Side-chain replacements in a minibinder against a flavin reductase family protein

The target is a flavin reductase family protein from Victivallales, and the sequence used here may be a single domain of it. Its site is built from helices and loops, with aromatic and aliphatic side chains lying among charged ones.

Target sequence: MEQDVKTEWMEISPEEFRCDAFQVWGDNWLALAAGDFEEKRFNAMTVGWGFFGTMWAAPAVMVVVRPQRYTLEFLDEYSSFTLSAFAPEHREKLAFIGKHSGRGMPDKLAQAGLTPCAAKQVAAPAFREAELVLECRKTYRGQFTGKEFLEKSLVSRMYPERDFHVFLLGEVVRIAGVSKYVKP

The starting binder, a helical miniprotein of 93 residues: SEEEKAKERAEKRLKAAEAMVKAAEEMLEGKGNWDDKEFEVMFPAYDFPDLKRAFRKFFREAVILPDPKGVVEKALEKFKKLREEAEEEVKKN

In silico complex, binder last:
Amino acid sequence: MEQDVKTEWMEISPEEFRCDAFQVWGDNWLALAAGDFEEKRFNAMTVGWGFFGTMWAAPAVMVVVRPQRYTLEFLDEYSSFTLSAFAPEHREKLAFIGKHSGRGMPDKLAQAGLTPCAAKQVAAPAFREAELVLECRKTYRGQFTGKEFLEKSLVSRMYPERDFHVFLLGEVVRIAGVSKYVKP
Amino acid sequence: SEEEKAKERAEKRLKAAEAMVKAAEEMLEGKGNWDDKEFEVMFPAYDFPDLKRAFRKFFREAVILPDPKGVVEKALEKFKKLREEAEEEVKKN
């Protein structure tokens, strides 16, 4: 039993996947994990900015990470990542890992009460407490550049140290979760 | 009990309003990065949709305006009023 959920955990095809995108990202937030579970070398962070979509005719995600974040080292070193959503009862676990760097707190996932486990299709870890996982293989790495911002105030407000977000596109190779993420 | 739940909710709302005030004050002072300020508010405000909407609206306006000082000052006064109201609600419970 790899997931500790209250409702039936199921495989979800990209065609049957549904979510309230602005709630999942902006209100509930997600855990972004990278590394290799079998090597016991991985890290996770909380993310609230990103996209689900289609790119190169395949289901895809885009996540953004500032260059100084510890998890980016794992994203750059390894070829995969996962995104996990959690029921509201676990929101303080997301708050905890969003507040602490794994660089300064190597056991932060255990202290948060999150239990890493093997994902099915990628080396990056999943979490037993999640109600949704997207397993992703990296396809493209980019970084915002100042000259490409059409709203210039974003540069001065969000990037005064010019630490523009790195963005990563990933092909979604597995979706699994509880029934609320499945079309009726 | 219903009284204990009301007190706990009032205290949670006060903590959210306090986070909103702190974020606006730090924005006026030019302290910290804005990603962290949104994060620091949105988690304590999780159960209070009106507070989340108010902060997110302020954040978006402040981020995209060329000179956000007036917007930040106006938001700070609004958030201080929300904090006062939350303080009164805690006292009632």

All structures and changes in binding described here are computed predictions, not experimental observations. Each mutant is made from the best design so far, called the baseline, and compared with it.

1. What happens if we reverse a charge in the binder's second helix with E38K, where the glutamate hydrogen-bonds to target W49? The mutant scores below the baseline, and no reliable pose emerges for it. Lysine cannot accept a hydrogen bond as glutamate does, but this mutant alone cannot separate the loss of that bond from the arrival of a long, positive side chain.

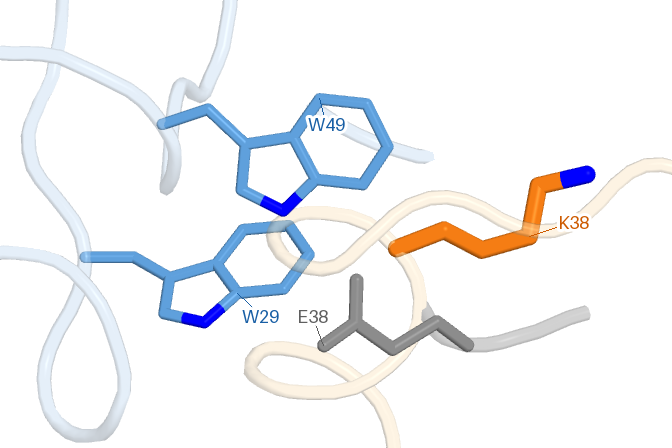
E38K is laid onto the earlier design's pose, with the old side chain in gray, the new one in orange, and target W29 and W49 in blue. Throughout, dashed lines are the polar contacts of just the one model drawn; some don't hold up in repeat predictions, and the text doesn't count them.

2. In the third helix, binder R56 forms a salt bridge with target D27, rests against G26 and hydrogen-bonds to its backbone. How does R56F fare? It is expected to be a weaker binder, and its placement on the target is uncertain. A phenyl ring has no hydrogen-bond donor, so it probably suits this polar patch poorly.

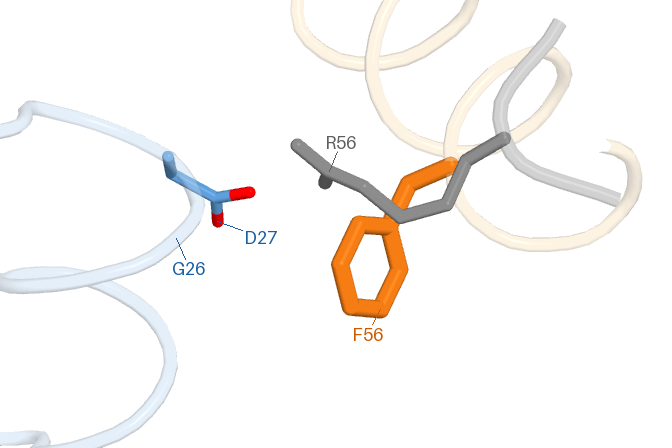
R56F is shown with target G26 and D27.

3. Binder V63 lies against target L154 and M158 and makes a backbone hydrogen bond to S153. What does V63E do here? The mutant scores below the baseline. It cannot be positioned with confidence, so its contacts are unknown, but a likely cost is bringing a carboxylate up to nonpolar side chains.

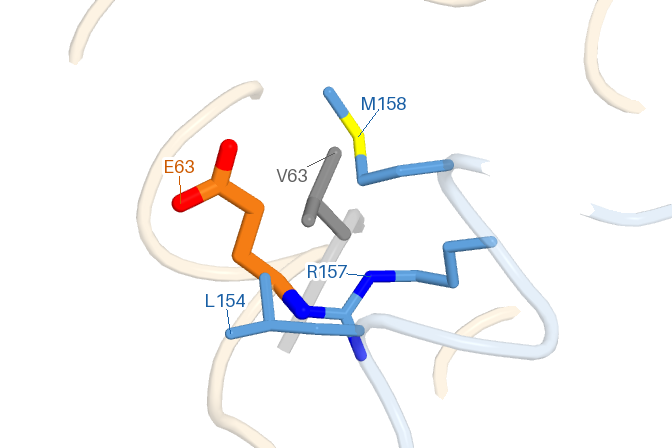
V63E is shown with target L154, R157 and M158.

4. Binder D35 touches target W49, forms a salt bridge with R66 and hydrogen-bonds to H165. What should we expect from D35A? This mutant scores above the baseline and takes its place. Alanine keeps only the W49 contact. Elsewhere, binder N33 meets target P160 and binder W34 gains a backbone-to-backbone hydrogen bond with target R157, while binder I64 loses its backbone bond to target S153. Perhaps the aspartate's polar bonds do not repay the cost of shedding water, or a smaller residue lets the neighboring backbone settle.

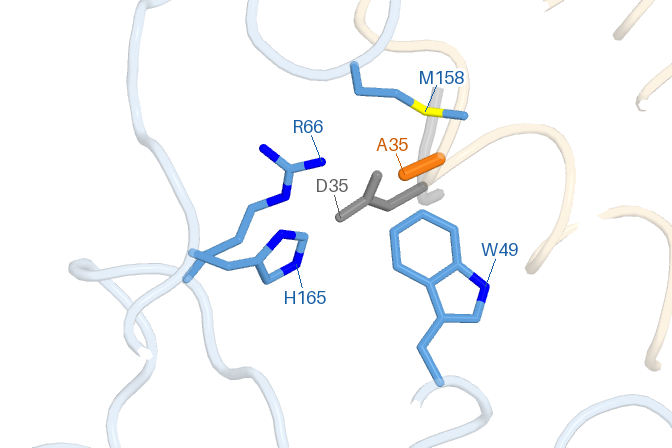
D35A is shown with target W49, R66, M158 and H165.

5. Binder I64 sits in a loop against target E151. Does I64K, a positive charge beside that acid, change anything? The mutant scores about level with the baseline, and isoleucine stays. The lysine only grazes target E151 and S153 and forms no salt bridge, possibly because its flexible tip remains in water.

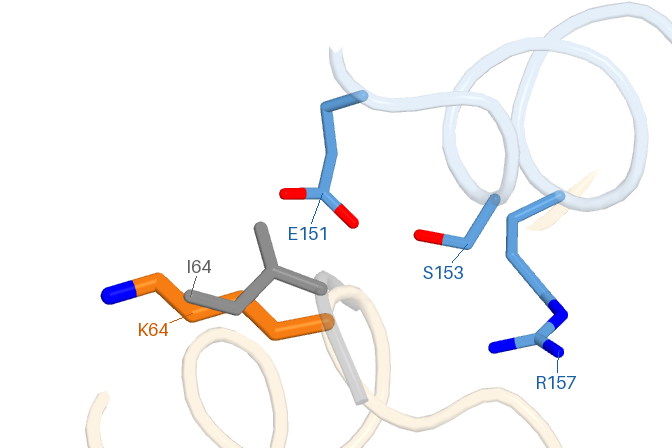
I64K is shown with target E151, S153 and R157.

6. What if binder E38, still hydrogen-bonded to target W49, becomes small and nonpolar through E38V? Predicted binding is essentially unchanged, so the baseline stands. Valine has no lasting contact with the target, though binder A35 now reaches target M158, binder V63 reaches target R157, and binder I64 recovers its backbone bond to target S153. The bond to W49 appears dispensable, or else these gains offset its loss.

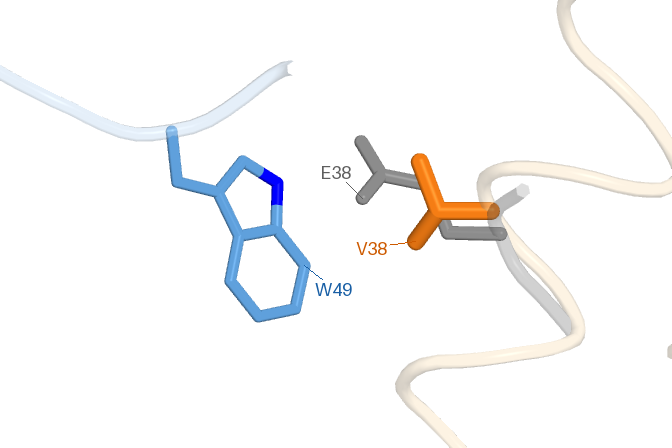
E38V is shown with target W49.

7. How does R56Q compare, given that the binder's arginine bonds to the backbone of target G26 and pairs with D27? It scores on a par with the baseline and is not kept. Glutamine gives up the G26 bond and the salt bridge but hydrogen-bonds to D27. Set beside R56F, this suggests that a polar donor matters more here than a full charge.

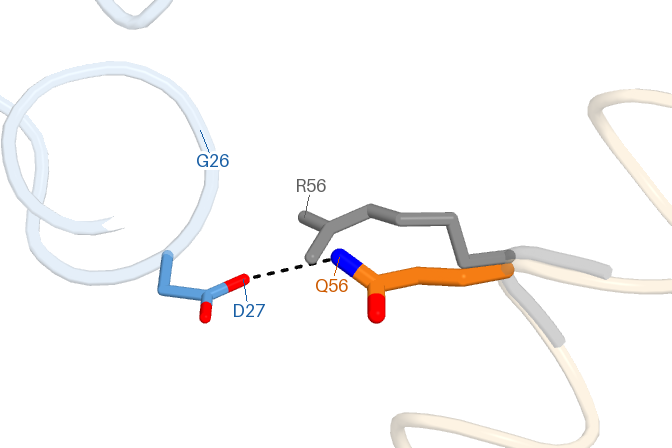
R56Q is shown with target G26 and D27.

8. Binder L65, in the loop, hydrogen-bonds to target R157 through its backbone. Will the side-chain replacement L65F matter? The mutant is expected to be a weaker binder. The backbone bond survives, and binder Y46 even gains packing against target N28, so the contacts do not explain the decline.

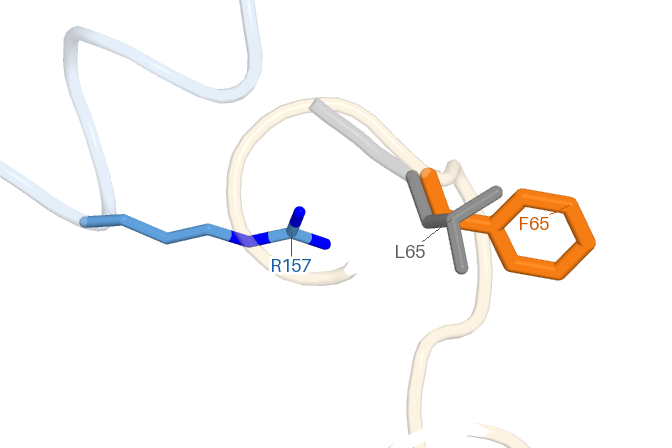
L65F is shown with target R157.

9. Binder W34 leans on target R157, and their backbones share a hydrogen bond. What comes of a smaller ring, W34Y? The mutant scores much like the baseline, which keeps its tryptophan. Tyrosine preserves both interactions and also touches target M158, while binder I64 regains its backbone bond to target S153. Either aromatic ring seems able to cover this surface.

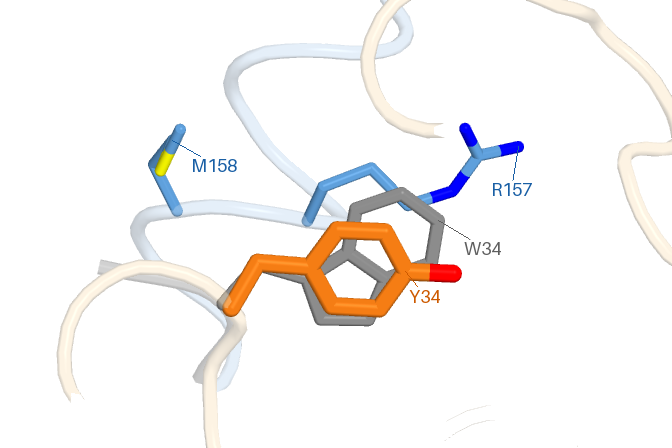
W34Y is shown with target R157 and M158.

10. Binder D47, in the second helix, forms a salt bridge with target R91. What follows when D47W puts a large ring there? The mutant is expected to be a stronger binder, and it becomes the baseline. Tryptophan lies against target P88, binder Y46 gains packing with target D27 and N28, and binder K52 also presses against D27. Broader packing plausibly outweighs a salt bridge that must compete with water.

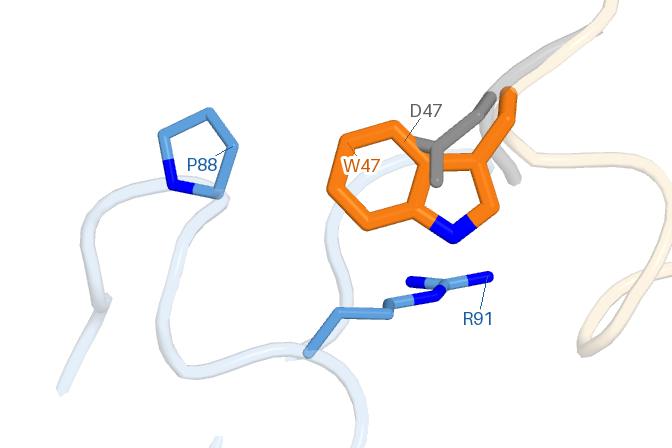
D47W is shown with target P88 and R91.

11. In this baseline, binder E38 only brushes target W49. What, then, does E38R do? It scores far below the baseline. Arginine also just skims W49, so direct contacts do not account for the drop. Since valine is tolerated and lysine is not, a reasonable inference is that long, positive side chains are unwelcome here.

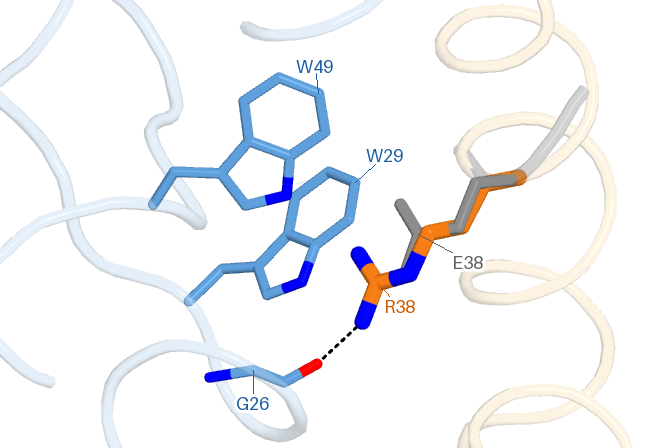
E38R is shown with target G26, W29 and W49.

12. Binder F43 sits against target W29, E92 and A95. Where does removing its ring with F43A leave us? The mutant scores above the baseline and is carried forward. Alanine touches only W29, and packing is also lost between binder Y46 and target N28, binder R56 and target G26, and binder V63 and target M158. These losses offer no explanation for the gain, though the ring may crowd this part of the interface.

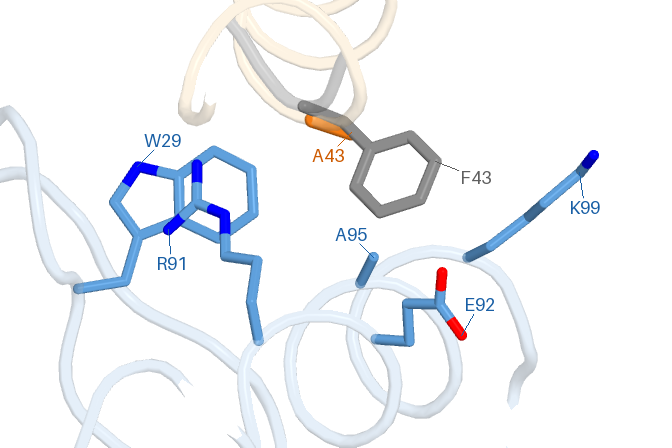
F43A is shown with target W29, R91, E92, A95 and K99.

13. Binder E40 has no consistent partner on the target. Does shortening it with E40D make a difference? Expected binding stays about the same, and glutamate remains. The aspartate forms a salt bridge with target K99, and binder Y46 again meets target N28. The new charge pair may be too exposed to add much.

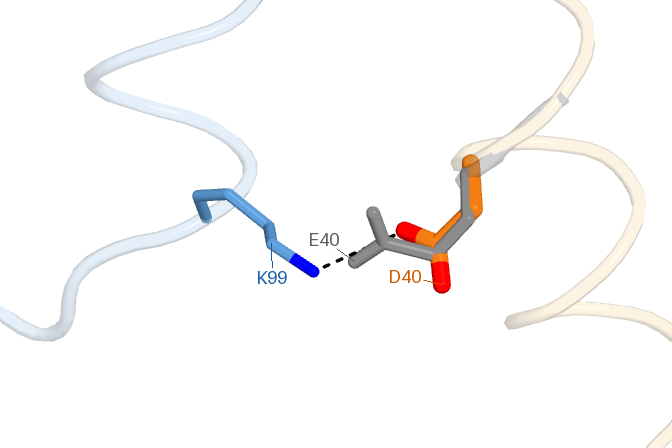
E40D is shown with target K99.

14. With D47W and F43A now in place, binder I64 still rests on target E151. How does I64K fare in this setting? Again it scores level with the baseline and is set aside. This time lysine lies against E151, and both it and binder V63 make backbone hydrogen bonds to target S153. There is still no salt bridge, which may be why the charge brings no benefit.

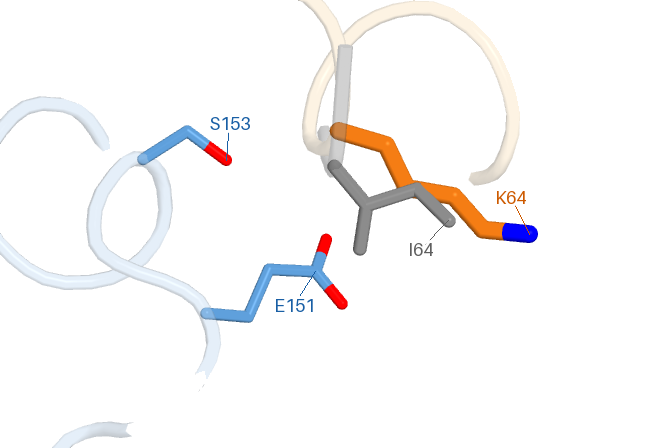
I64K is shown with target E151 and S153.

15. From the first helix, binder K12 forms a salt bridge with target E92. What is the effect of the shorter, neutral replacement K12N? The mutant is expected to be a far weaker binder. Asparagine makes no stable contact with the target. Binder Y46, W47 and K52 lose their packing against target P88, R91 and D27, respectively. In return, binder Y46 hydrogen-bonds to target N28, and binder V63 gains a backbone bond to target S153 and contact with M158. The lysine's salt bridge may hold this side of the binder in position.

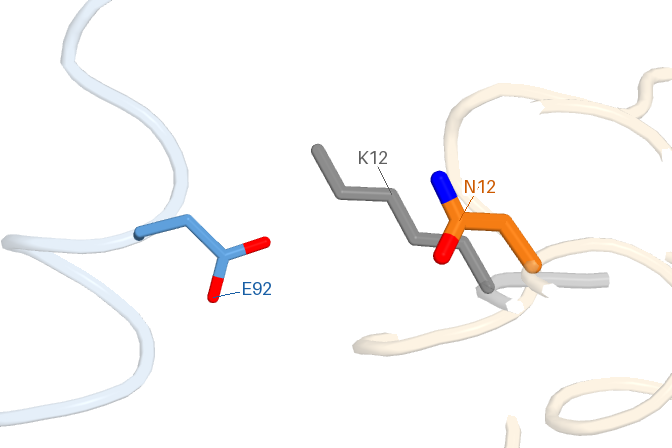
K12N is shown with target E92.

The best design overall is the mutant from the twelfth trial, which carries D35A, F43A and D47W. It scores far above the start, and its interface is predicted with confidence.

Final sequence: SEEEKAKERAEKRLKAAEAMVKAAEEMLEGKGNWADKEFEVMAPAYWFPDLKRAFRKFFREAVILPDPKGVVEKALEKFKKLREEAEEEVKKN

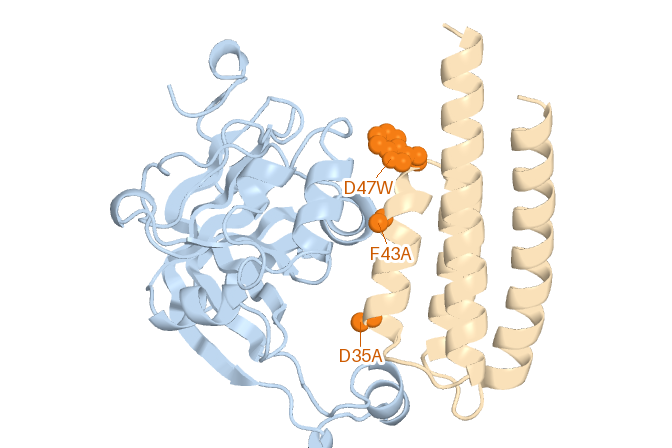
The whole final complex is shown with the target in pale blue, the binder in pale orange, and the side chains that differ from the start as orange spheres.

So what does this target want from a binder? Around target P88, R91 and E92, the predictions favor lysine at binder position 12 to pair with the acid, and tryptophan over aspartate at 47, packing alongside binder Y46. Facing target W49 and W29, they favor small alanines at binder positions 35 and 43. Binder F39, never varied here, covers target W29, A95, G98 and K99. Target D27 pairs with binder K52 and appears to want a hydrogen-bond donor at binder position 56, either arginine or glutamine.

Around target R157 and M158, the modelled interface rests on an aromatic ring at binder position 34, nonpolar binder F59 and V63, and backbone hydrogen bonds from the end of the third helix and the following loop. Binder position 64 accepts isoleucine or lysine, and position 38 accepts glutamate or valine.

In the binder, the predictions disfavor lysine or arginine at 38, phenylalanine at 56 or 65, glutamate at 63, and asparagine at 12. They also favor judging each salt bridge in its own setting: those from positions 35 and 47 can be traded away with a gain, one from 40 adds little, and the one from 12 appears well worth keeping.